Side-chain changes in a nanobody against a Kitasatospora protein

The target is a carboxymuconolactone decarboxylase family protein from Kitasatospora.

Target sequence: MSTPPTAEDRLARGLAEMARITGGHTPHLDAVDGIAPDLARYAAEFAFGDIYARGGLTTPERQLITLGVLAALGDAEPQLAAHVRAAFTVGLTVEQVVEAVMHIVPFAGFPRALNAMTVVERVVAEQREQQGTAPVPPGPGGERATTGS

Starting nanobody sequence: QVQLVESGGGLVQPGGSLRLSCAASGFFFLAYGMNWVRQPPGKGLEWVSGIGAVDGTTTYADSVEGRFTIIRDNDKKMVYLQMTSLKTEDTAVYYCARELGANVTPTLGGLDVEGQGTQVTVSS

A model of the two together, with the target as the first chain:
Amino acid sequence: MSTPPTAEDRLARGLAEMARITGGHTPHLDAVDGIAPDLARYAAEFAFGDIYARGGLTTPERQLITLGVLAALGDAEPQLAAHVRAAFTVGLTVEQVVEAVMHIVPFAGFPRALNAMTVVERVVAEQREQQGTAPVPPGPGGERATTGS
Amino acid sequence: QVQLVESGGGLVQPGGSLRLSCAASGFFFLAYGMNWVRQPPGKGLEWVSGIGAVDGTTTYADSVEGRFTIIRDNDKKMVYLQMTSLKTEDTAVYYCARELGANVTPTLGGLDVEGQGTQVTVSS
């Protein structure tokens, strides 16, 4: 068994988990860099390095819980949008994301669920637009290993 | 606001050395792979070098490998390109770019080029 992680190990693990889960796009963490950069570092270390890295649930299962919590809290739309994108990155389907938000209704009520579903719809629409205008996908010419481009 | 500010360019003779700097601000620098790309006169952008956020892995275009070294300083949010044994073919505007994602891939498609660049001219 390895020793408990050091502070540097927690950050490195957190950055790796964050990259895997979000694809490296963290606009809500970017936004606080100028005034509170430690808050972004704490999120990487603790949320991703300590909690998301635990072995008791798979990453997609953790994303479903995260979506439910953020949808039910409300007033966290940037974080909810980021985690809807992350859900797709870790392999959840649009249907599964819709079900996660739907599931909050008996506990948090229709207004929270409707607001959250609007965020889901917006992110899905953005994803479809990006796919329609994305750079040339890896295909016959794009799959070959290249240096310099 | 995302800002990448390049500096350190100049006029050097073939065989000379320069160190380019890139000051980053407005984003969680630690989460991003960082890259240098360049635009030679009259040509499009070409990727030069990259350094990963997670493992610090460096990669280089064949044309610069062995001569250029990419370095990142996470505390200062700086990226450097140490250039040695410069050739006239290295003449270009050099840009710092962040990559979407923690690991560096040697492609232009995932790079965010934001700055004005810094001119490097290698001529006798």
């Amino acid at each position: 068994m390895s020793t408990p992680p050091t502070a540097e190990d927690r950050l490195a693990r957190g950055l790796a988990e964050m990259a895997r889960i979000t694809g490296g796009h963290t606009p809500h963490l970017d936004a606080v860099d100028g005034i509170a950069p430690d808050l972004a570092r704490y999120a990487a270390e603790f949320a991703f390095g300590d909690i998301y890295a635990r072995g008791g649930l798979t990453t997609p299962e953790r994303q479903l819980i995260t979506l439910g919590v953020l949808a039910a809290l409300g007033d966290a739309e940037p974080q909810l949008a980021a985690h809807v994108r992350a859900a797709f990155t870790v392999g959840l389907t649009v249907e599964q994301v819709v079900e996660a938000v739907m599931h909050i209704v008996p506990f948090a009520g229709f207004p929270r669920a409707l607001n959250a579903m609007t965020v889901v719809e917006r992110v899905v629409a953005e994803q479809r637009e990006q796919q329609g205008t994305a750079p040339v996908p890896p295909g016959p010419g794009g799959e070959r290993a290249t240096t310099g481009s | 606001q995302v800002q990448l500010v390049e500096s350190g360019g100049g006029l050097v003779q073939p065989g000379g050395s320069l160190r380019l700097s890139c000051a980053a601000s407005g984003f969680f620098f630690l989460a991003y792979g960082m890259n240098w790309v360049r635009q030679p006169p009259g040509k499009g952008l070409e990727w030069v070098s990259g350094i990963g956020a997670v493992d610090g892995t460096t990669t280089y275009a064949d044309s610069v490998e062995g001569r250029f070294t990419i370095i990142r300083d996470n505390d200062k949010k700086m990226v450097y390109l140490q250039m040695t044994s410069l050739k006239t073919e290295d003449t270009a505007v050099y840009y710092c770019a962040r990559e979407l994602g923690a690991n560096v891939t040697p492609t232009l498609g995932g790079l965010d080029v934001e700055g004005q660049g810094t001119q490097v001219t290698v001529s006798s």

All structures and binding effects described here are computed predictions rather than measurements.

The first mutant of the nanobody carries F28R, A102G and L108I, and its predicted binding is weaker than that of the starting design. An aromatic ring gives way to a positive charge, a methyl group disappears and an aliphatic side chain changes its branching. Neither design can be placed reliably on the target, so contacts cannot explain the difference.

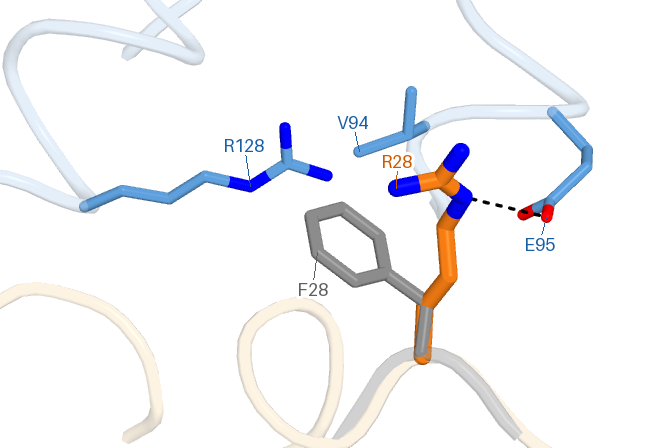
F28R is shown on superimposed binders near target Val94, Glu95 and Arg128, with the old side chain gray, the new one orange and target residues blue. Dashes in these pictures mark polar contacts in a single prediction; the discussion ignores those that don't recur across predictions.

Again from the starting design, F27A, Y32W and G101S are predicted to diminish binding. They remove one ring, enlarge another and replace a flexible glycine. The binding geometry remains uncertain, and the mutations are dropped.

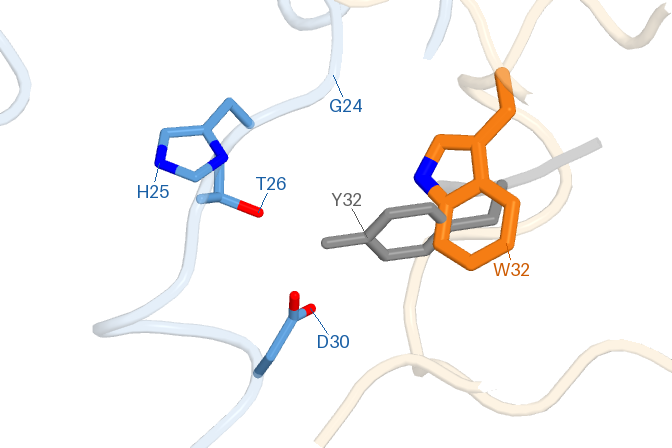
Y32W is shown with target Gly24, His25, Thr26 and Asp30.

With F28N and T107W, the modelled interaction gets weaker. The binder exchanges Phe28 for a small polar amide and gains a bulky indole at position 107, but there is still no dependable interface from which to read a cause.

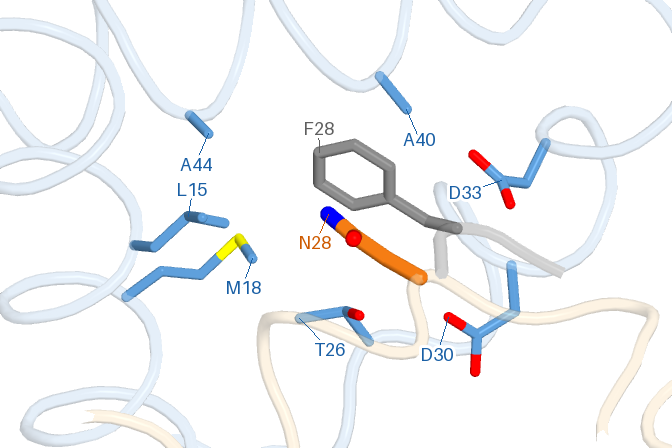
F28N is shown with target residues including Leu15, Met18 and Asp30.

Combining F28H, L108Q and G109N gives weaker predicted binding. All three side chains become more polar, and the placement is again unresolved. Every mutant so far that replaces binder Phe28 has fallen behind, though always with other mutations present. The starting sequence remains the best design so far.

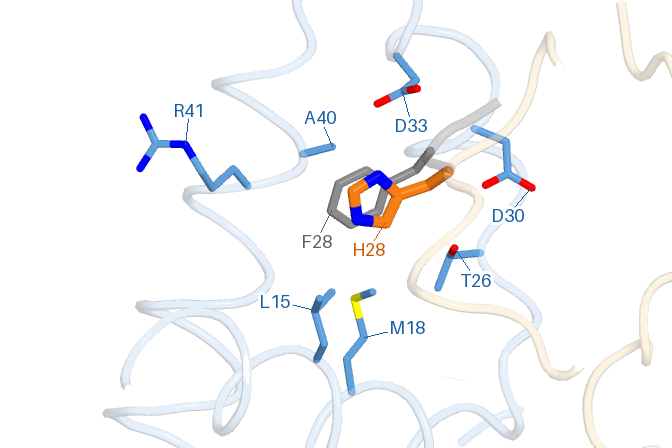
F28H is shown with target residues including Leu15, Met18, Ala40 and Arg41.

Next come G33V, A102V and N103E, and predicted binding is much stronger. The nanobody now takes up a well-defined position, with its Val102 resting against Leu15 and Ala16 on a target helix. Valine offers more nonpolar surface than alanine, which plausibly suits this hydrophobic patch. Binder Val33 and Glu103 make no consistent contact with the target but could influence loop shape, so the gain belongs to the set. All three are carried forward in the new best design so far.

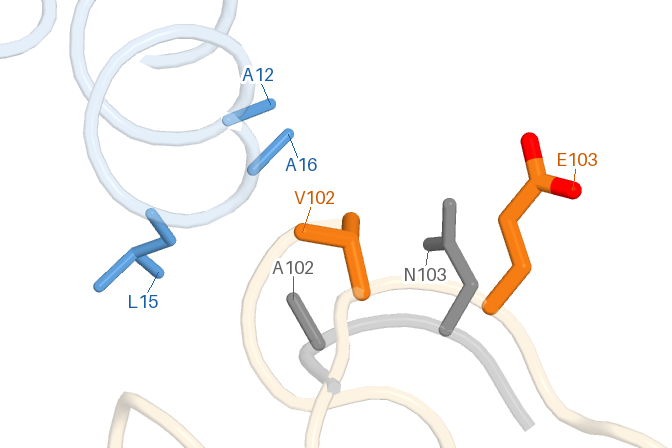
A102V and N103E are shown on superimposed binders with target Ala12, Leu15 and Ala16.

Adding F28I and A31W to that design is predicted to diminish binding sharply. Beforehand, binder Phe28 nestles among target Leu15, Met18, Leu29, Ala40, Arg41 and Ala44 and makes a backbone hydrogen bond to target Asp30, while binder Ala31 just grazes target Leu15 and Met18. Afterwards, no reliable arrangement emerges. Isoleucine may fill the ring's largely nonpolar site poorly, or tryptophan may be too large for its neighbourhood.

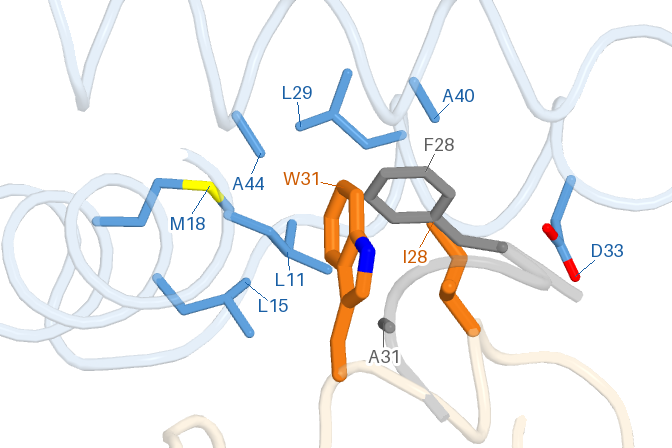
F28I and A31W are shown with target residues including Leu15, Met18, Leu29 and Ala44.

F27M, F29R and L30F make the modelled interaction much weaker. In the best design so far, binder Phe27 brushes target Asp30 and Asp33, binder Phe29 brushes the same Asp33, and binder Leu30 lies against target Arg41. An arginine near an aspartate might seem attractive, yet the mutant loses its defined placement. The original hydrophobic residues may help shape the loop that presents binder Phe28.

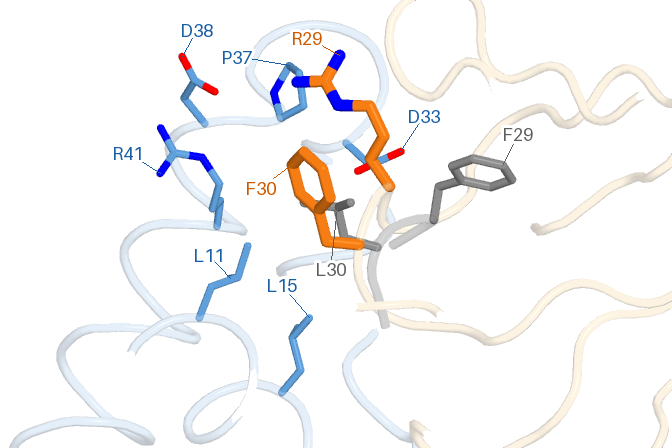
F29R and L30F are shown on superimposed binders with target residues including Leu15, Asp33 and Arg41.

With G56D, T57E and T105S, predicted binding is essentially unchanged. None of these binder positions keeps up a contact with the target before or after, which may be why two added negative charges are tolerated. The set is not kept.

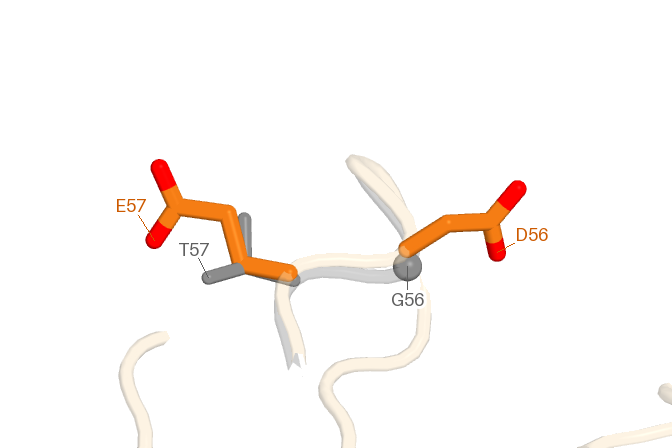
G56D and T57E are shown, with no target residue close enough to draw.

For A31Y, Y32Q and V54E, predicted binding is far weaker. Binder Val54 normally sits against target Glu8, Leu11 and Ala12, so a glutamate there would put a charge beside both nonpolar surface and another acid. The mutant also enlarges binder Ala31 and replaces binder Tyr32, which skims target Gly24. Any of these could contribute, and the resulting complex is too uncertain to tell.

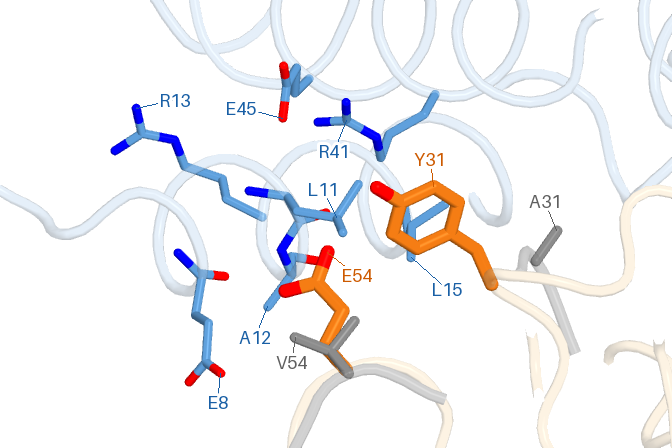
V54E and A31Y are shown on superimposed binders with target residues including Glu8, Leu11, Ala12 and Leu15.

Pairing F28I with V54K makes the modelled interaction much weaker, leaving no trustworthy binding geometry. Lysine could in principle pair with target Glu8, but this mutant alters two hydrophobic contact points at once. Their separate costs cannot be worked out.

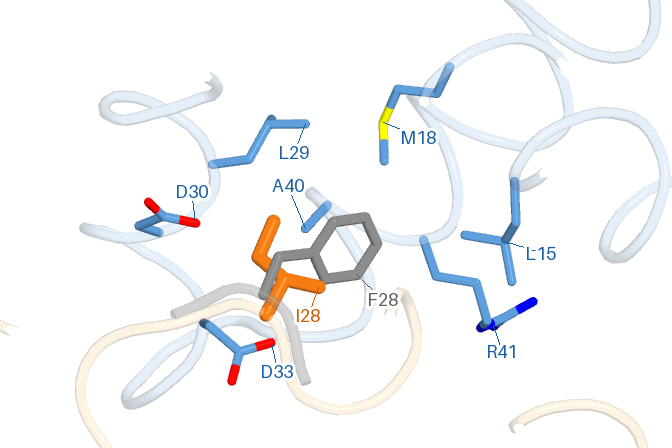
F28I is shown on superimposed binders with target residues including Leu15, Met18, Leu29 and Ala40.

G26N and V54S are predicted to diminish binding greatly. Binder position 26 only grazes target Asp30, whether it is glycine or asparagine. At position 54, the valine's snug fit against target Glu8, Leu11 and Ala12 becomes a faint contact between serine and target Ala12 and Leu15, and the nanobody shifts. Lost nonpolar packing is the likelier cause.

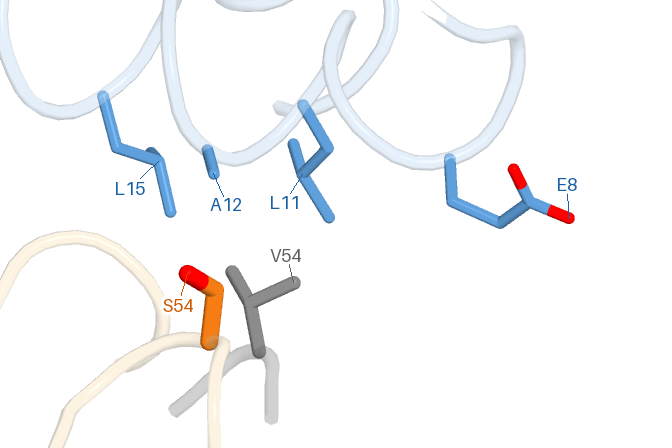
V54S is shown with target Glu8, Leu11, Ala12 and Leu15.

The combination G52T, G56D and L108I is predicted to boost binding. None of these residues engages the target steadily in either design, so contacts do not explain the gain. G56D appeared earlier in a neutral set and L108I in an unfavorable one, but different companions and backgrounds prevent crediting G52T alone. All three join the best design so far.

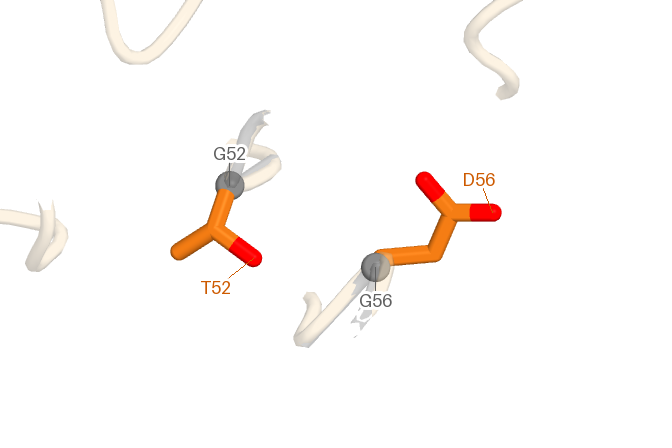
G52T and G56D are shown on superimposed binders, with no target residue close enough to draw.

On that background, A53S and G109E make the modelled interaction stronger. Binder Ser53 lightly touches target Leu15, where alanine had no lasting contact, while position 109 has no steady partner before or after. Such a small contact is a thin explanation, and an effect on the binder's own loops is also possible. Both mutations are kept.

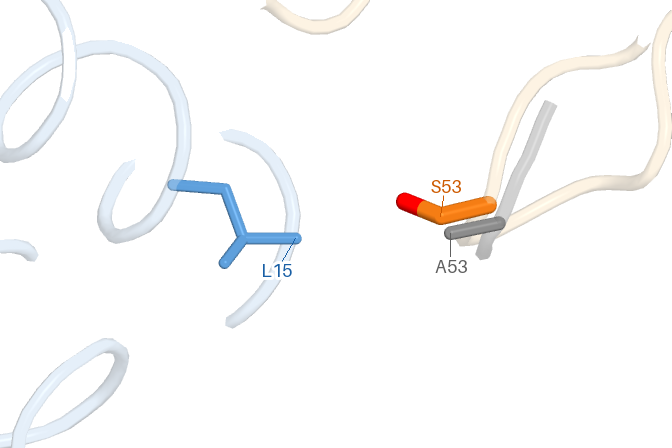
A53S is shown with target Leu15.

V102A and E103N restore two starting residues, and predicted binding is weaker. Whereas binder Val102 covers target Leu15 and Ala16, alanine only just reaches Ala16. Position 103 has no stable contact in either form. This supports a role for the valine's extra bulk, although the two mutations are not separated.

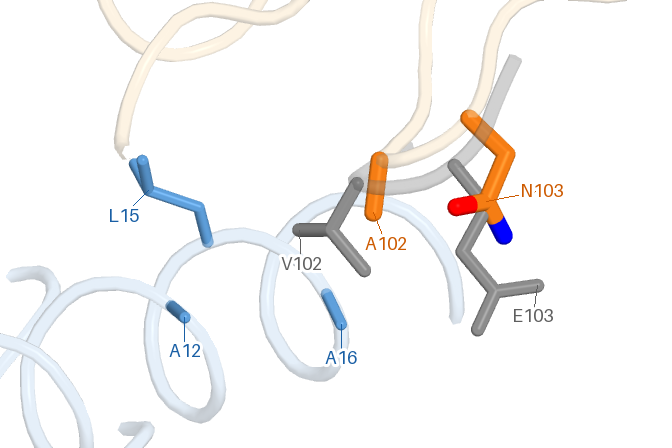
V102A and E103N are shown with target Ala12, Leu15 and Ala16.

With F27K, G110Y and D112L, the modelled interaction gets far weaker. Binder Phe27 lies at the edge of target Asp30 and Asp33, but offering those acids a lysine yields no convincing complex. Binder Gly110 and Asp112 have no regular target partners, so replacing them may instead disturb the nanobody's long third binding loop.

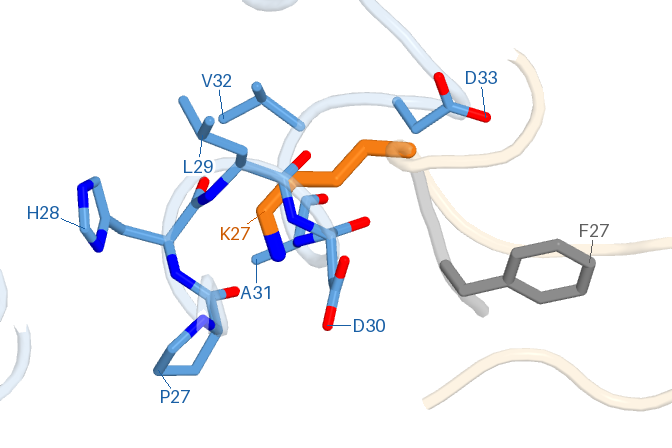
F27K is shown on superimposed binders with target Pro27 through Asp33.

Y32M, V54A and D112K together give much weaker predicted binding. Binder Ala54 retains target Ala12 but loses Glu8 and Leu11, and binder Met32 gives up the tyrosine's light touch on target Gly24. The charge reversal at position 112 involves no steady target contact. The nanobody shifts, as it did in the mutant containing V54S, again suggesting that a smaller residue cannot stand in for valine.

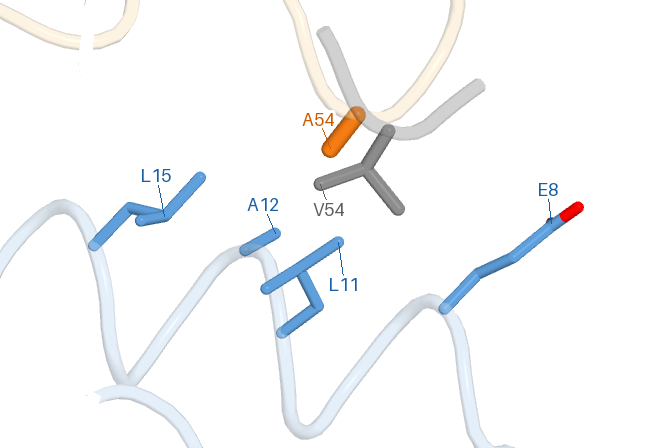
V54A is shown with target Glu8, Leu11, Ala12 and Leu15.

A31M, L100F and V102A are predicted to diminish binding substantially. Binder Met31 gains close contact with target Met18 and Ala19, and binder Phe100 meets target Ala19, Gly23 and Gly24 just as leucine did. However, the nanobody moves, and its Ala102 no longer holds on to the target. The larger side chains may displace the binder while the loss of valine removes support, so a new contact need not improve the whole interface.

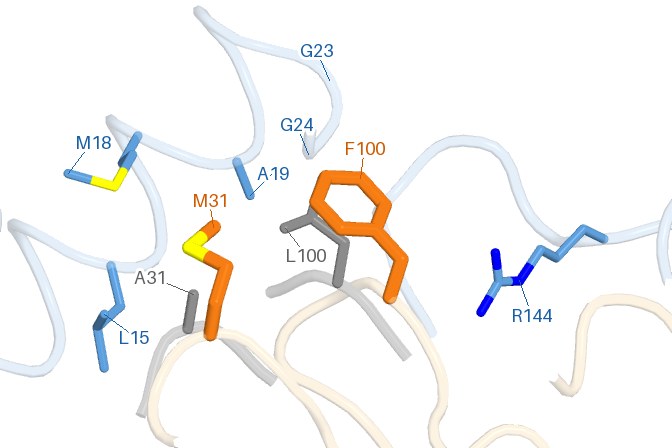
L100F and A31M are shown with target residues including Met18, Ala19, Gly23 and Gly24.

With F28Y and L111P, predicted binding is weaker. Binder Tyr28 keeps target Met18, Leu29 and Ala40 and adds Asp33, but loses Leu15, Arg41, Ala44 and the backbone hydrogen bond to Asp30. Binder Leu30 also parts from target Arg41. The added hydroxyl may reseat the ring, although proline at position 111, which like leucine has no steady target contact, could alter the backbone.

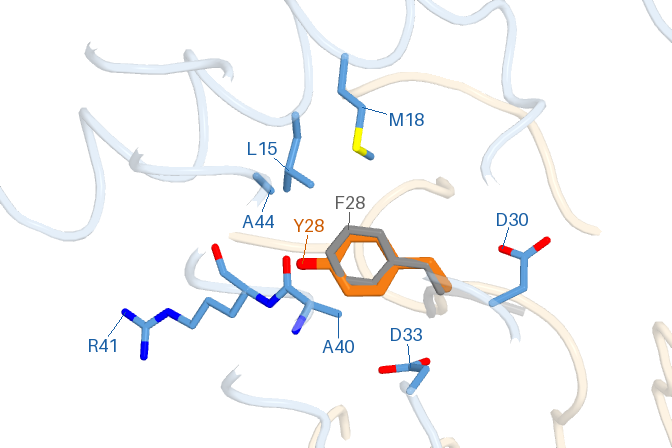
F28Y is shown with target residues including Met18, Asp30, Asp33 and Arg41.

The best design overall carries G33V, G52T, A53S, G56D, A102V, N103E, L108I and G109E. Its predicted binding is much stronger than that of the starting nanobody, and its modelled interface is well defined.

Final nanobody sequence: QVQLVESGGGLVQPGGSLRLSCAASGFFFLAYVMNWVRQPPGKGLEWVSGITSVDDTTTYADSVEGRFTIIRDNDKKMVYLQMTSLKTEDTAVYYCARELGVEVTPTIEGLDVEGQGTQVTVSS

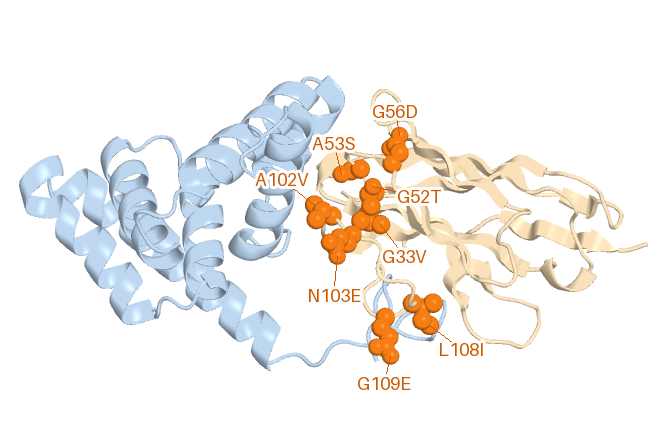
The whole final complex is shown with the target pale blue, the binder pale orange and side chains that differ from the start as orange spheres.

Against this target, the predictions favor hydrophobic side chains of the right size on a mostly helical surface. At binder position 28 they favor phenylalanine, seated among target Leu15, Met18, Leu29, Ala40, Arg41 and Ala44, with binder Leu30 alongside on target Leu15 and Arg41. They favor valine at position 54, against target Glu8, Leu11 and Ala12, and at position 102, against target Leu15 and Ala16. Binder Leu100 covers target Ala19, Gly23 and Gly24. Binder Lys77 forms a salt bridge with target Asp33 and a hydrogen bond to its backbone, which suggests keeping a positive charge there, though no mutant tests it.

The predictions disfavor mutants that replace binder Phe28, even with tyrosine, shrink either contacting valine, put a charge at position 54, enlarge Ala31 or swap out the hydrophobic residues flanking Phe28. Added acidic residues are tolerated at binder positions 56, 103 and 109, outside the steady contacts. Because every mutant combines several mutations, these preferences are inferred from patterns, and the favorable sets are best kept together.